User: Which surface of the target, a NUDIX domain-containing protein from Nocardioides iriomotensis, does this minibinder cover?

Target: MRPCSPTADERPRRVRRVTRPPAPLRLRPAVRVVLVDPDERVLSMRWMLADGDSVWGMPGGGIEPGETHVDAVRRELREEVGLDLEPAEIGPCVAHRTHVFDIGEPWDGQEEWFYLARVPAFEPRGELDDDALAAEGIVEVRWQTPAELHAIPTDGPLRLRAGAAAFTERLVRDGHPASPVELDF

Starting binder: MEKMVKSVLKGLRAMGMDLEEMKEALEDKVERLKDVRDYPEMVPNESNRKGLPDLIELKEESLKEVKRQM

Here is the predicted structure of the unmutated complex.
């Protein structure tokens, strides 16, 4: 339990005392990248989940030991979609997210850093063949407009997380924000 | 719930854990998840911890099942 006294009231609120400080979360560090083409489409990926549902999201993945975030973005894009970006083409972080969910041991959740790059249109074909993509659960890669993203349901068996379409649309419209956005989805 | 518990145990076995290792991992996981429940500032945006009660329940039921098999 932790004492909480954010006001002038000195009396303790209901708190649970702890005999040790809580351990930090074990968060899998990951990058995501919003790729925008000249027609204001974004490159999306669809992941098949264990229960048979699928979720749309952005290219990216875990940061490997010894990599910077830029290193991880470059590696993931080559592997998943065949795009070779120079470090200078990957701008500053645009968003950050911490999410607690069942991602598997040893992790308690994931910490994601989002990046934005404007790129020419291209046909996604990465170093991972269809079997390797499927082994990561990736079953579709598609250019989609913000309007198409908004049309994807936010619940049910084939979905995009609520808030993602609006966030993506703002990046496409406005470019890099003044500082990274802490995502609430 | 039985299906989800079986999936949790299958995943731990696939990592090469025996029952004692699985018990210790799940005990640690439950403790850490309850810390987030009790100290929500660890994940300050509520939607990013929205499934926490169900996740705690899943890991607690998984722990019970491991103990039953021991």
């Amino acid at each position: 339990m932790r004492p909480c006294s954010p006001t002038a009231d000195e009396r303790p609120r209901r708190v649970r005392r702890v005999t040790r400080p809580p351990a930090p979360l074990r968060l899998r560090p990951a990058v995501r990248v919003v790729l925008v083409d000249p027609d204001e489409r974004v490159l999306s990926m669809r992941w098949m989940l264990a229960d048979g549902d699928s979720v749309w999201g952005m290219p990216g993945g875990g940061i490997e030991p010894g990599e910077t975030h830029v290193d991880a973005v470059r590696r993931e894009l080559r592997e998943e979609v065949g795009l070779d970006l120079e470090p200078a083409e990957i701008g500053p972080c645009v968003a950050h997210r911490t999410h607690v969910f069942d991602i598997g041991e040893p992790w308690d959740g994931q910490e994601e850093w989002f990046y934005l790059a404007r790129v020419p249109a291209f046909e996604p074909r990465g170093e991972l063949d269809d079997d390797a993509l499927a082994a990561e659960g990736i079953v579709e890669v598609r250019w989609q407009t913000p309007a198409e993203l908004h049309a994807i349901p936010t619940d049910g068996p084939l979905r995009l997380r609520a808030g993602a379409a609006a966030f993506t649309e703002r990046l496409v419209r406005d470019g890099h924000p003044a500082s990274p956005v802490e995502l609430d989805f | 719930m039985e299906k989800m518990v079986k999936s949790v145990l299958k995943g731990l076995r696939a990592m090469g854990m025996d029952l004692e290792e699985m018990k210790e991992a799940l005990e640690d996981k439950v403790e850490r998840l309850k810390d987030v429940r009790d100290y929500p500032e660890m994940v300050p945006n509520e939607s990013n911890r929205k499934g926490l009660p169900d996740l705690i329940e899943l890991k607690e039921e998984s722990l019970k099942e491991v103990k039953r098999q021991m």

Model: It covers a proline-rich loop around Pro22, a strand around Val100, the acidic loop holding Asp102, Glu105 and Asp108, and the C-terminal tail. Every binding verdict comes from a modelled interface, so structures and outcomes alike are computed, not measured.

User: Taking that binder as the baseline, what is your estimate for Met15Ala+Glu31Met?

Model: Binding is roughly preserved, by this estimate, and the baseline stays. Ala15 loses contact with target Glu105, but binder Met17 steps in. Met31 still lies against target Arg20 without the salt bridge, which seems dispensable.

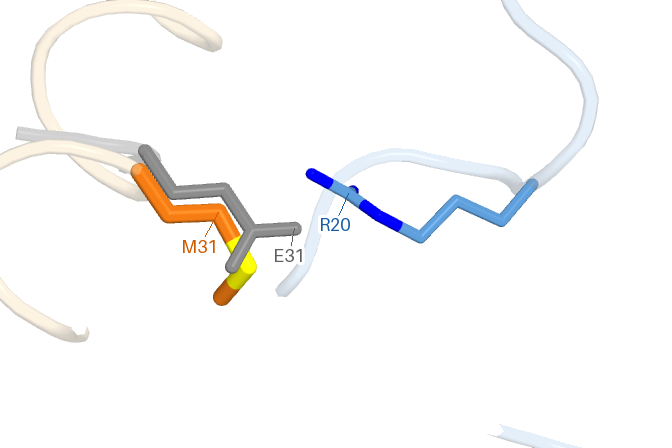
Glu31Met beside target Arg20, with the old side chain gray, the new one orange and target residues blue. Here and below, any dashes link polar atoms that lie close in one sampled model; the discussion ignores those that don't recur across predictions.

User: Does Tyr39Gln+Lys59Arg enhance binding?

Model: No, it reduces predicted binding. Gln39 still touches target Pro22, and Arg59 adds target Glu105 to its salt bridge with Asp102. However, binder Met42 and Val43 lose contact with target Leu25 and Val100, respectively, and that nonpolar packing may matter more.

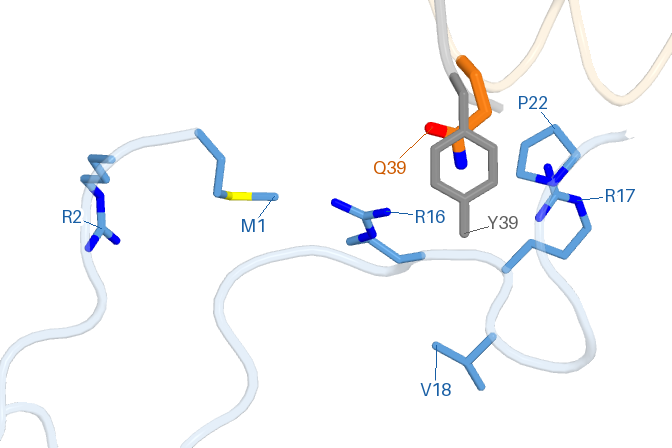
Tyr39Gln with target Arg16, Val18 and Pro22.

User: Briefly: Val36Glu+Lys59Arg and binding?

Model: The pair severely impairs predicted binding, leaving no reliable pose. Val36 normally rests on target Leu25, where a carboxylate would be poorly accommodated. That probably explains the steeper fall, although Lys59Arg, present in both weakened variants, may contribute.

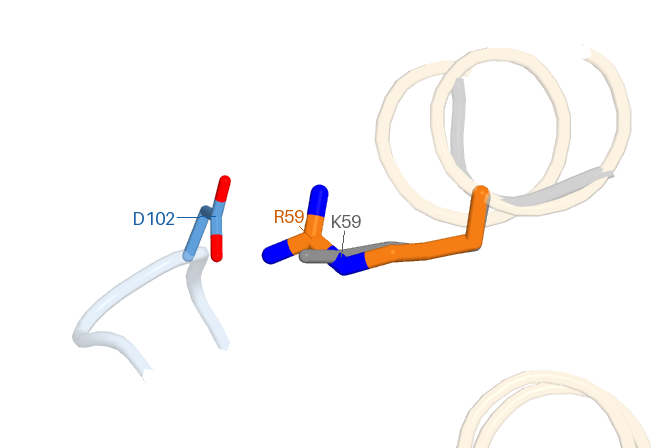
Lys59Arg near target Asp102, with the variant laid onto the earlier pose.

User: Would Leu33Phe+Leu55Ala strengthen, weaken or preserve binding?

Model: Preserve it, by this estimate, so the baseline holds. Leu33 only grazes target Val100, while the larger Phe33 reaches both Val100 and Asp108. Ala55 gives up leucine's packing against target Phe101 and Asp102, so gain and loss may cancel.

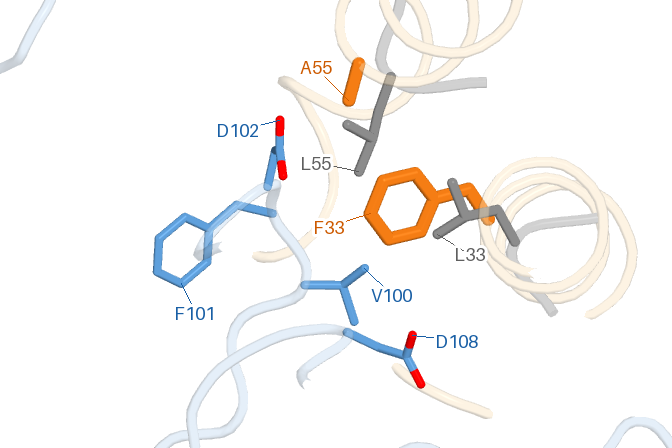
Leu33Phe+Leu55Ala with target Val100, Phe101, Asp102 and Asp108.

User: Does Lys29Met+Leu52Asn improve binding?

Model: No, predicted binding drops sharply and the placement becomes uncertain. Lys29 pairs with target Glu105 and Asp108 and hydrogen-bonds to the Trp107 backbone, which methionine cannot reproduce. Leu52 hardly meets target Val100, but making it polar could disturb the binder's own packing.

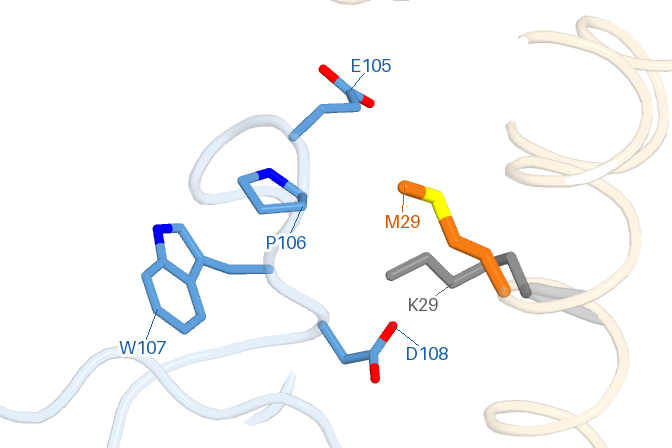
Lys29Met beside the target loop from Glu105 to Asp108.

User: And Leu12Arg+Asn48Tyr?

Model: It greatly impairs predicted binding, and no dependable complex emerges. Asn48 fits against target Thr98 and His99, hydrogen-bonding to the backbone of Thr98, Val100 and Leu183. Tyrosine may be too bulky there, though replacing Leu12, which touches target Glu105, could also hurt.

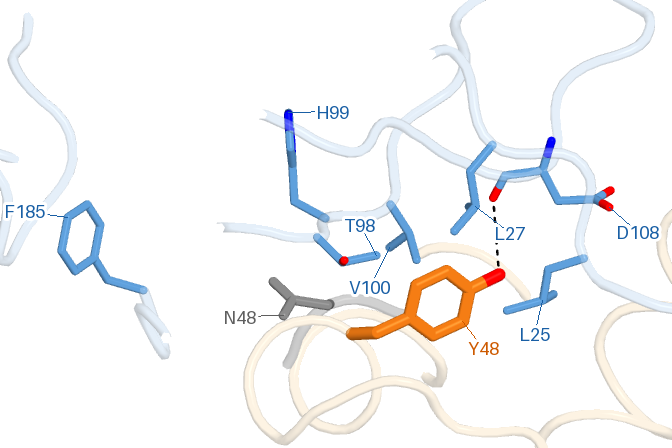
Asn48Tyr among target Thr98, His99, Val100 and Phe185.

User: What is your best estimate for Asp28Ser+Arg32Met?

Model: Binding weakens, by this estimate. Ser28 loses a marginal contact with target Arg26. Met32 removes a like-charge encounter with that arginine, but also the salt bridge to target Asp108. The pose shifts and binder Asn48 loses its backbone bond to target Val100, suggesting that position 32 helps set the alignment.

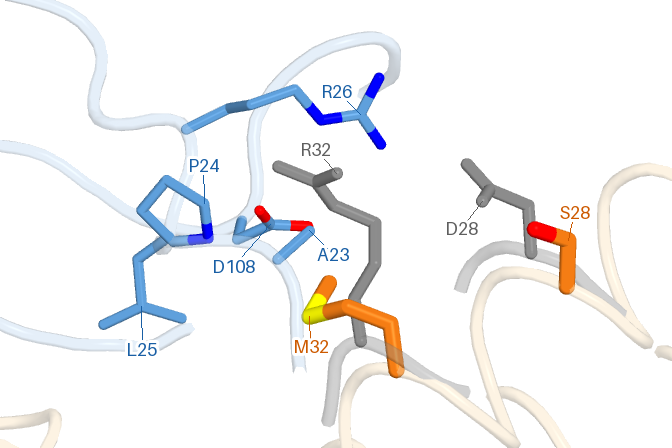
Asp28Ser+Arg32Met near target Leu25, Arg26 and Asp108.

User: Does Val8Arg+Lys29His enhance binding?

Model: No, it lowers predicted binding. Val8 scarcely reaches target Asp102, whereas Arg8 forms a salt bridge with it. But mostly neutral His29 offers target Glu105 and Asp108 hydrogen bonds in place of salt bridges. Together with the methionine variant, this suggests position 29 needs its charge.

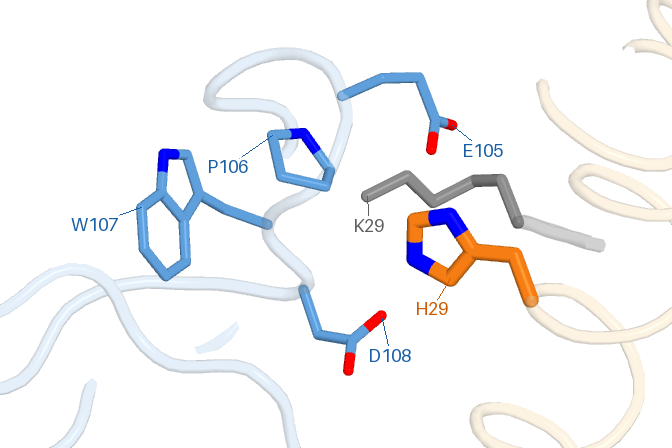
Lys29His with target Glu105, Trp107 and Asp108.

User: Briefly: Ala25Arg+Asp35Trp?

Model: It impairs predicted binding. Arg25 gains a salt bridge to target Glu105 where alanine had no lasting contact. Trp35 stays on target Pro22 but forfeits aspartate's bridge to Arg20. The pose moves and binder Tyr39 leaves Pro22, perhaps because the bulky indole crowds this loop.

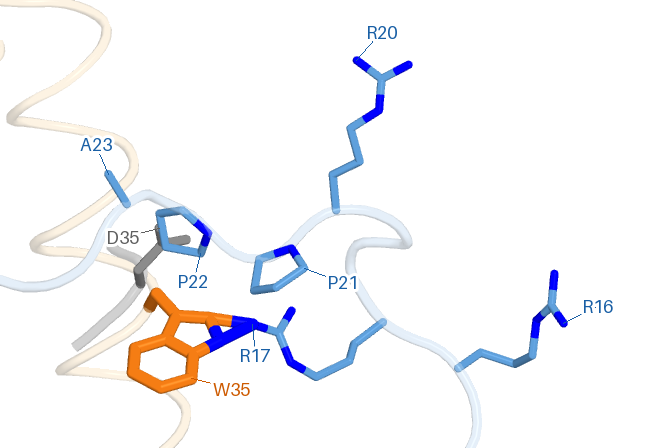
Asp35Trp beside target Arg20, Pro21 and Pro22.

User: Would Asp28Arg+Leu55Pro strengthen, weaken or preserve binding?

Model: Weaken it greatly, by this estimate, with no trustworthy pose. Arg28 puts positive charge near target Arg26, and Pro55 interrupts the binder's third helix. Since alanine is tolerated at 55 alongside Phe33, helix distortion or repulsion seems likelier than lost leucine contacts.

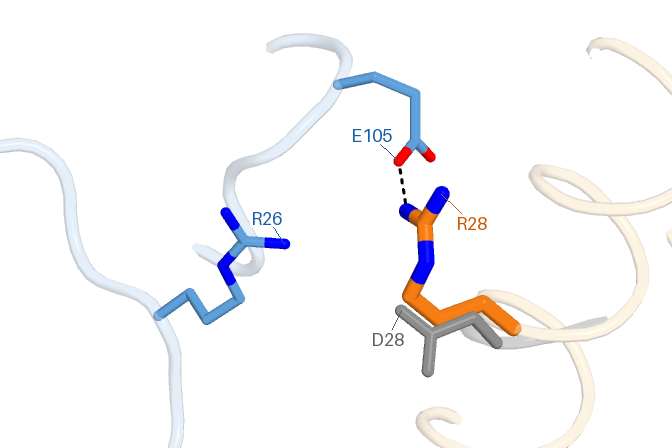
Asp28Arg with target Arg26 and Glu105.

User: Does Tyr39Asn+Glu41Asp enhance binding?

Model: No, predicted binding is essentially unaltered, and the starting binder remains the baseline. Asn39 keeps the contact with target Pro22, so a ring appears optional here. Neither acid at 41 steadily engages the target.

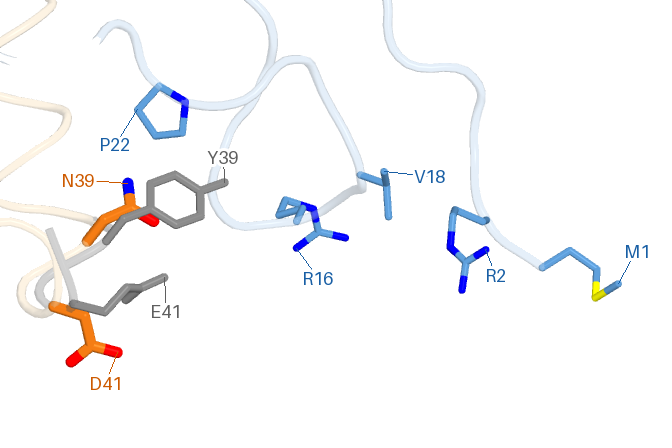
Tyr39Asn+Glu41Asp near target Arg16, Val18 and Pro22.

User: What about Tyr39His+Asn45Lys?

Model: It improves predicted binding and becomes the baseline. His39 retains the contact with target Pro22. Lys45 gives up asparagine's bond to the target Leu183 backbone but lies along both Glu182 and Asp184, while binder Asn48 gains target Arg97. A long, positive side chain plausibly suits that acidic tail, though neither mutation is tested alone.

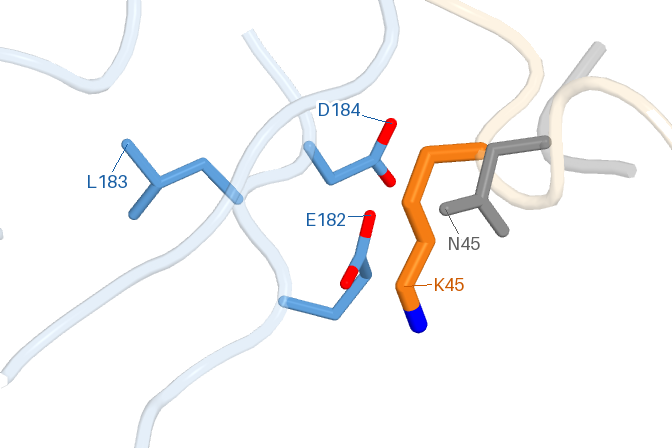
Asn45Lys with target Glu182, Leu183 and Asp184.

User: What is your estimate for Asn48Thr+Leu58Lys?

Model: Binding is about preserved, by this estimate, so the baseline is unchanged. Thr48 trades asparagine's wider network for hydrogen bonds and packing with target Thr98. Lys58 turns a faint contact with target Asp102 into a salt bridge, possibly compensating. A small polar residue seems acceptable at 48.

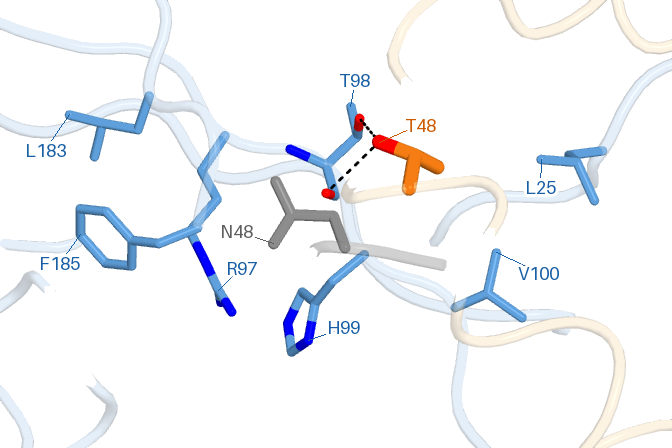
Asn48Thr among target Arg97, Thr98, His99 and Val100.

User: Does Arg32Tyr+Met42Leu enhance binding?

Model: Yes, it enhances predicted binding, and both mutations carry forward. In a shifted pose, Tyr32 hydrogen-bonds to the target backbone at Ala23, Pro24 and Leu25, and to Asp108. Like methionine, it avoids arginine's repulsion with target Arg26, but it also supplies polar contacts, which may be the difference. Leu42 keeps target Pro22 and loses Leu25.

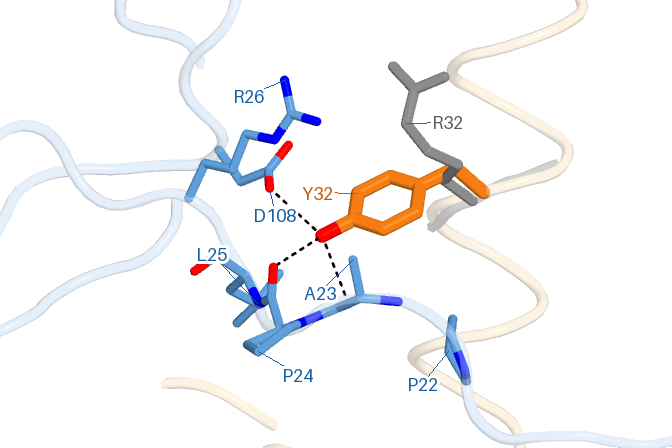
Arg32Tyr with target Ala23, Pro24, Leu25 and Asp108, the old binder laid onto the new pose.

User: Briefly: Ser7Arg+Tyr32Glu and binding?

Model: It strongly impairs predicted binding. Ser7 just brushes target Ala50, while Arg7 packs there and bridges to Asp102. Glu32, however, keeps none of tyrosine's contacts, and binder Lys29 loses its bridge to target Glu105. Glutamate is probably a poor partner for backbone carbonyls and the nearby Asp108.

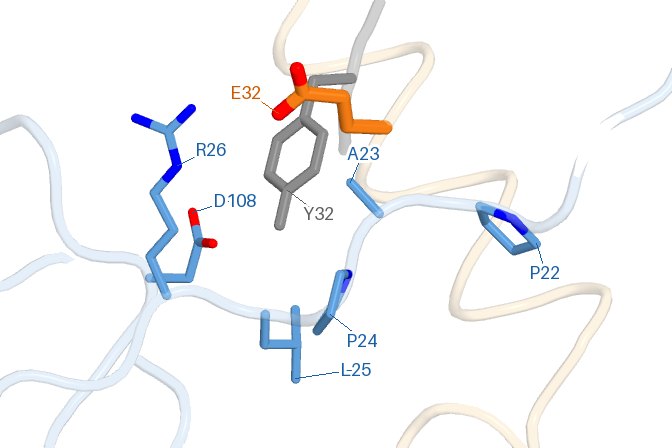
Tyr32Glu near target Ala23, Pro24, Leu25 and Asp108.

User: Would Leu42Met+Pro53Lys strengthen, weaken or preserve binding?

Model: Strengthen it, by this estimate, making a new baseline. The restored Met42 touches target Pro22 as leucine does, and neither residue at 53 has a steady target contact, so direct contacts don't explain the gain. Removing a helical proline may help seat the binder: its Lys45 and Asn48 gain bonds to the backbone of target Phe185 and Thr98, respectively.

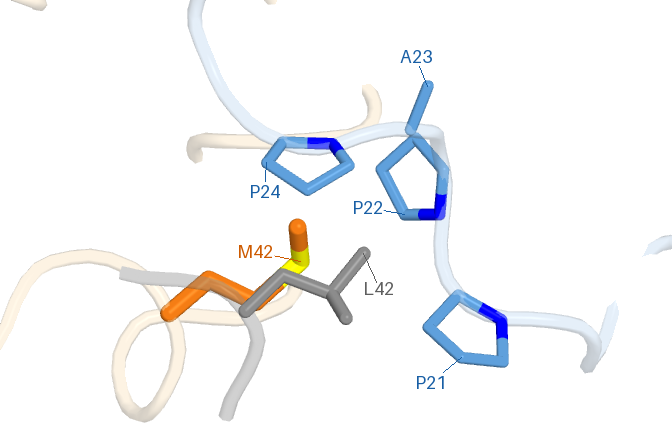
Leu42Met beside target Pro21, Pro22 and Ala23.

User: Which design is best overall, and what does this target want?

Model: The best carries Arg32Tyr+Tyr39His+Asn45Lys+Pro53Lys, with a confidently modelled interface and far better predicted binding than the start.

Final binder: MEKMVKSVLKGLRAMGMDLEEMKEALEDKVEYLKDVRDHPEMVPKESNRKGLKDLIELKEESLKEVKRQM

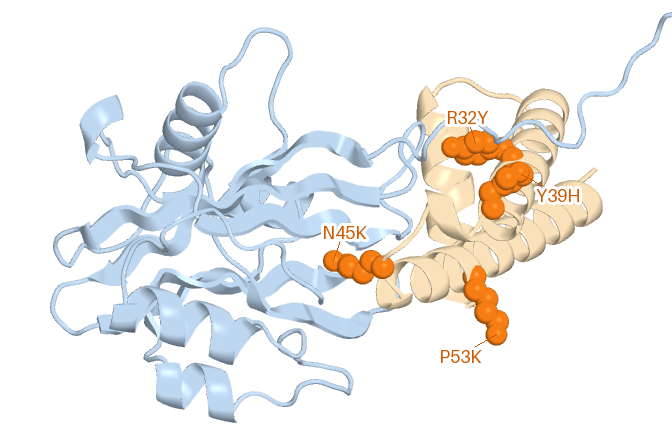
The final complex, with the target pale blue, the binder pale orange and side chains that differ from the start as orange spheres.

Mutations come in pairs throughout, so individual roles are inferences. Along the target's proline-rich loop, the predictions favor tyrosine at binder position 32, packing and bonding to exposed backbone, with nonpolar Val36 against target Leu25 and binder His39 and Met42 around Pro22. Facing the acidic loop, they favor lysines at 29 and 59. At the strand and tail, they favor lysine at 45 and a compact hydrogen-bonding residue at 48.

They disfavor acids at binder positions 32 and 36, loss of charge at 29, bulky rings at 35 and 48, and proline in the third helix. Extra salt bridges to the acidic loop do not appear to make up for disturbing those anchors.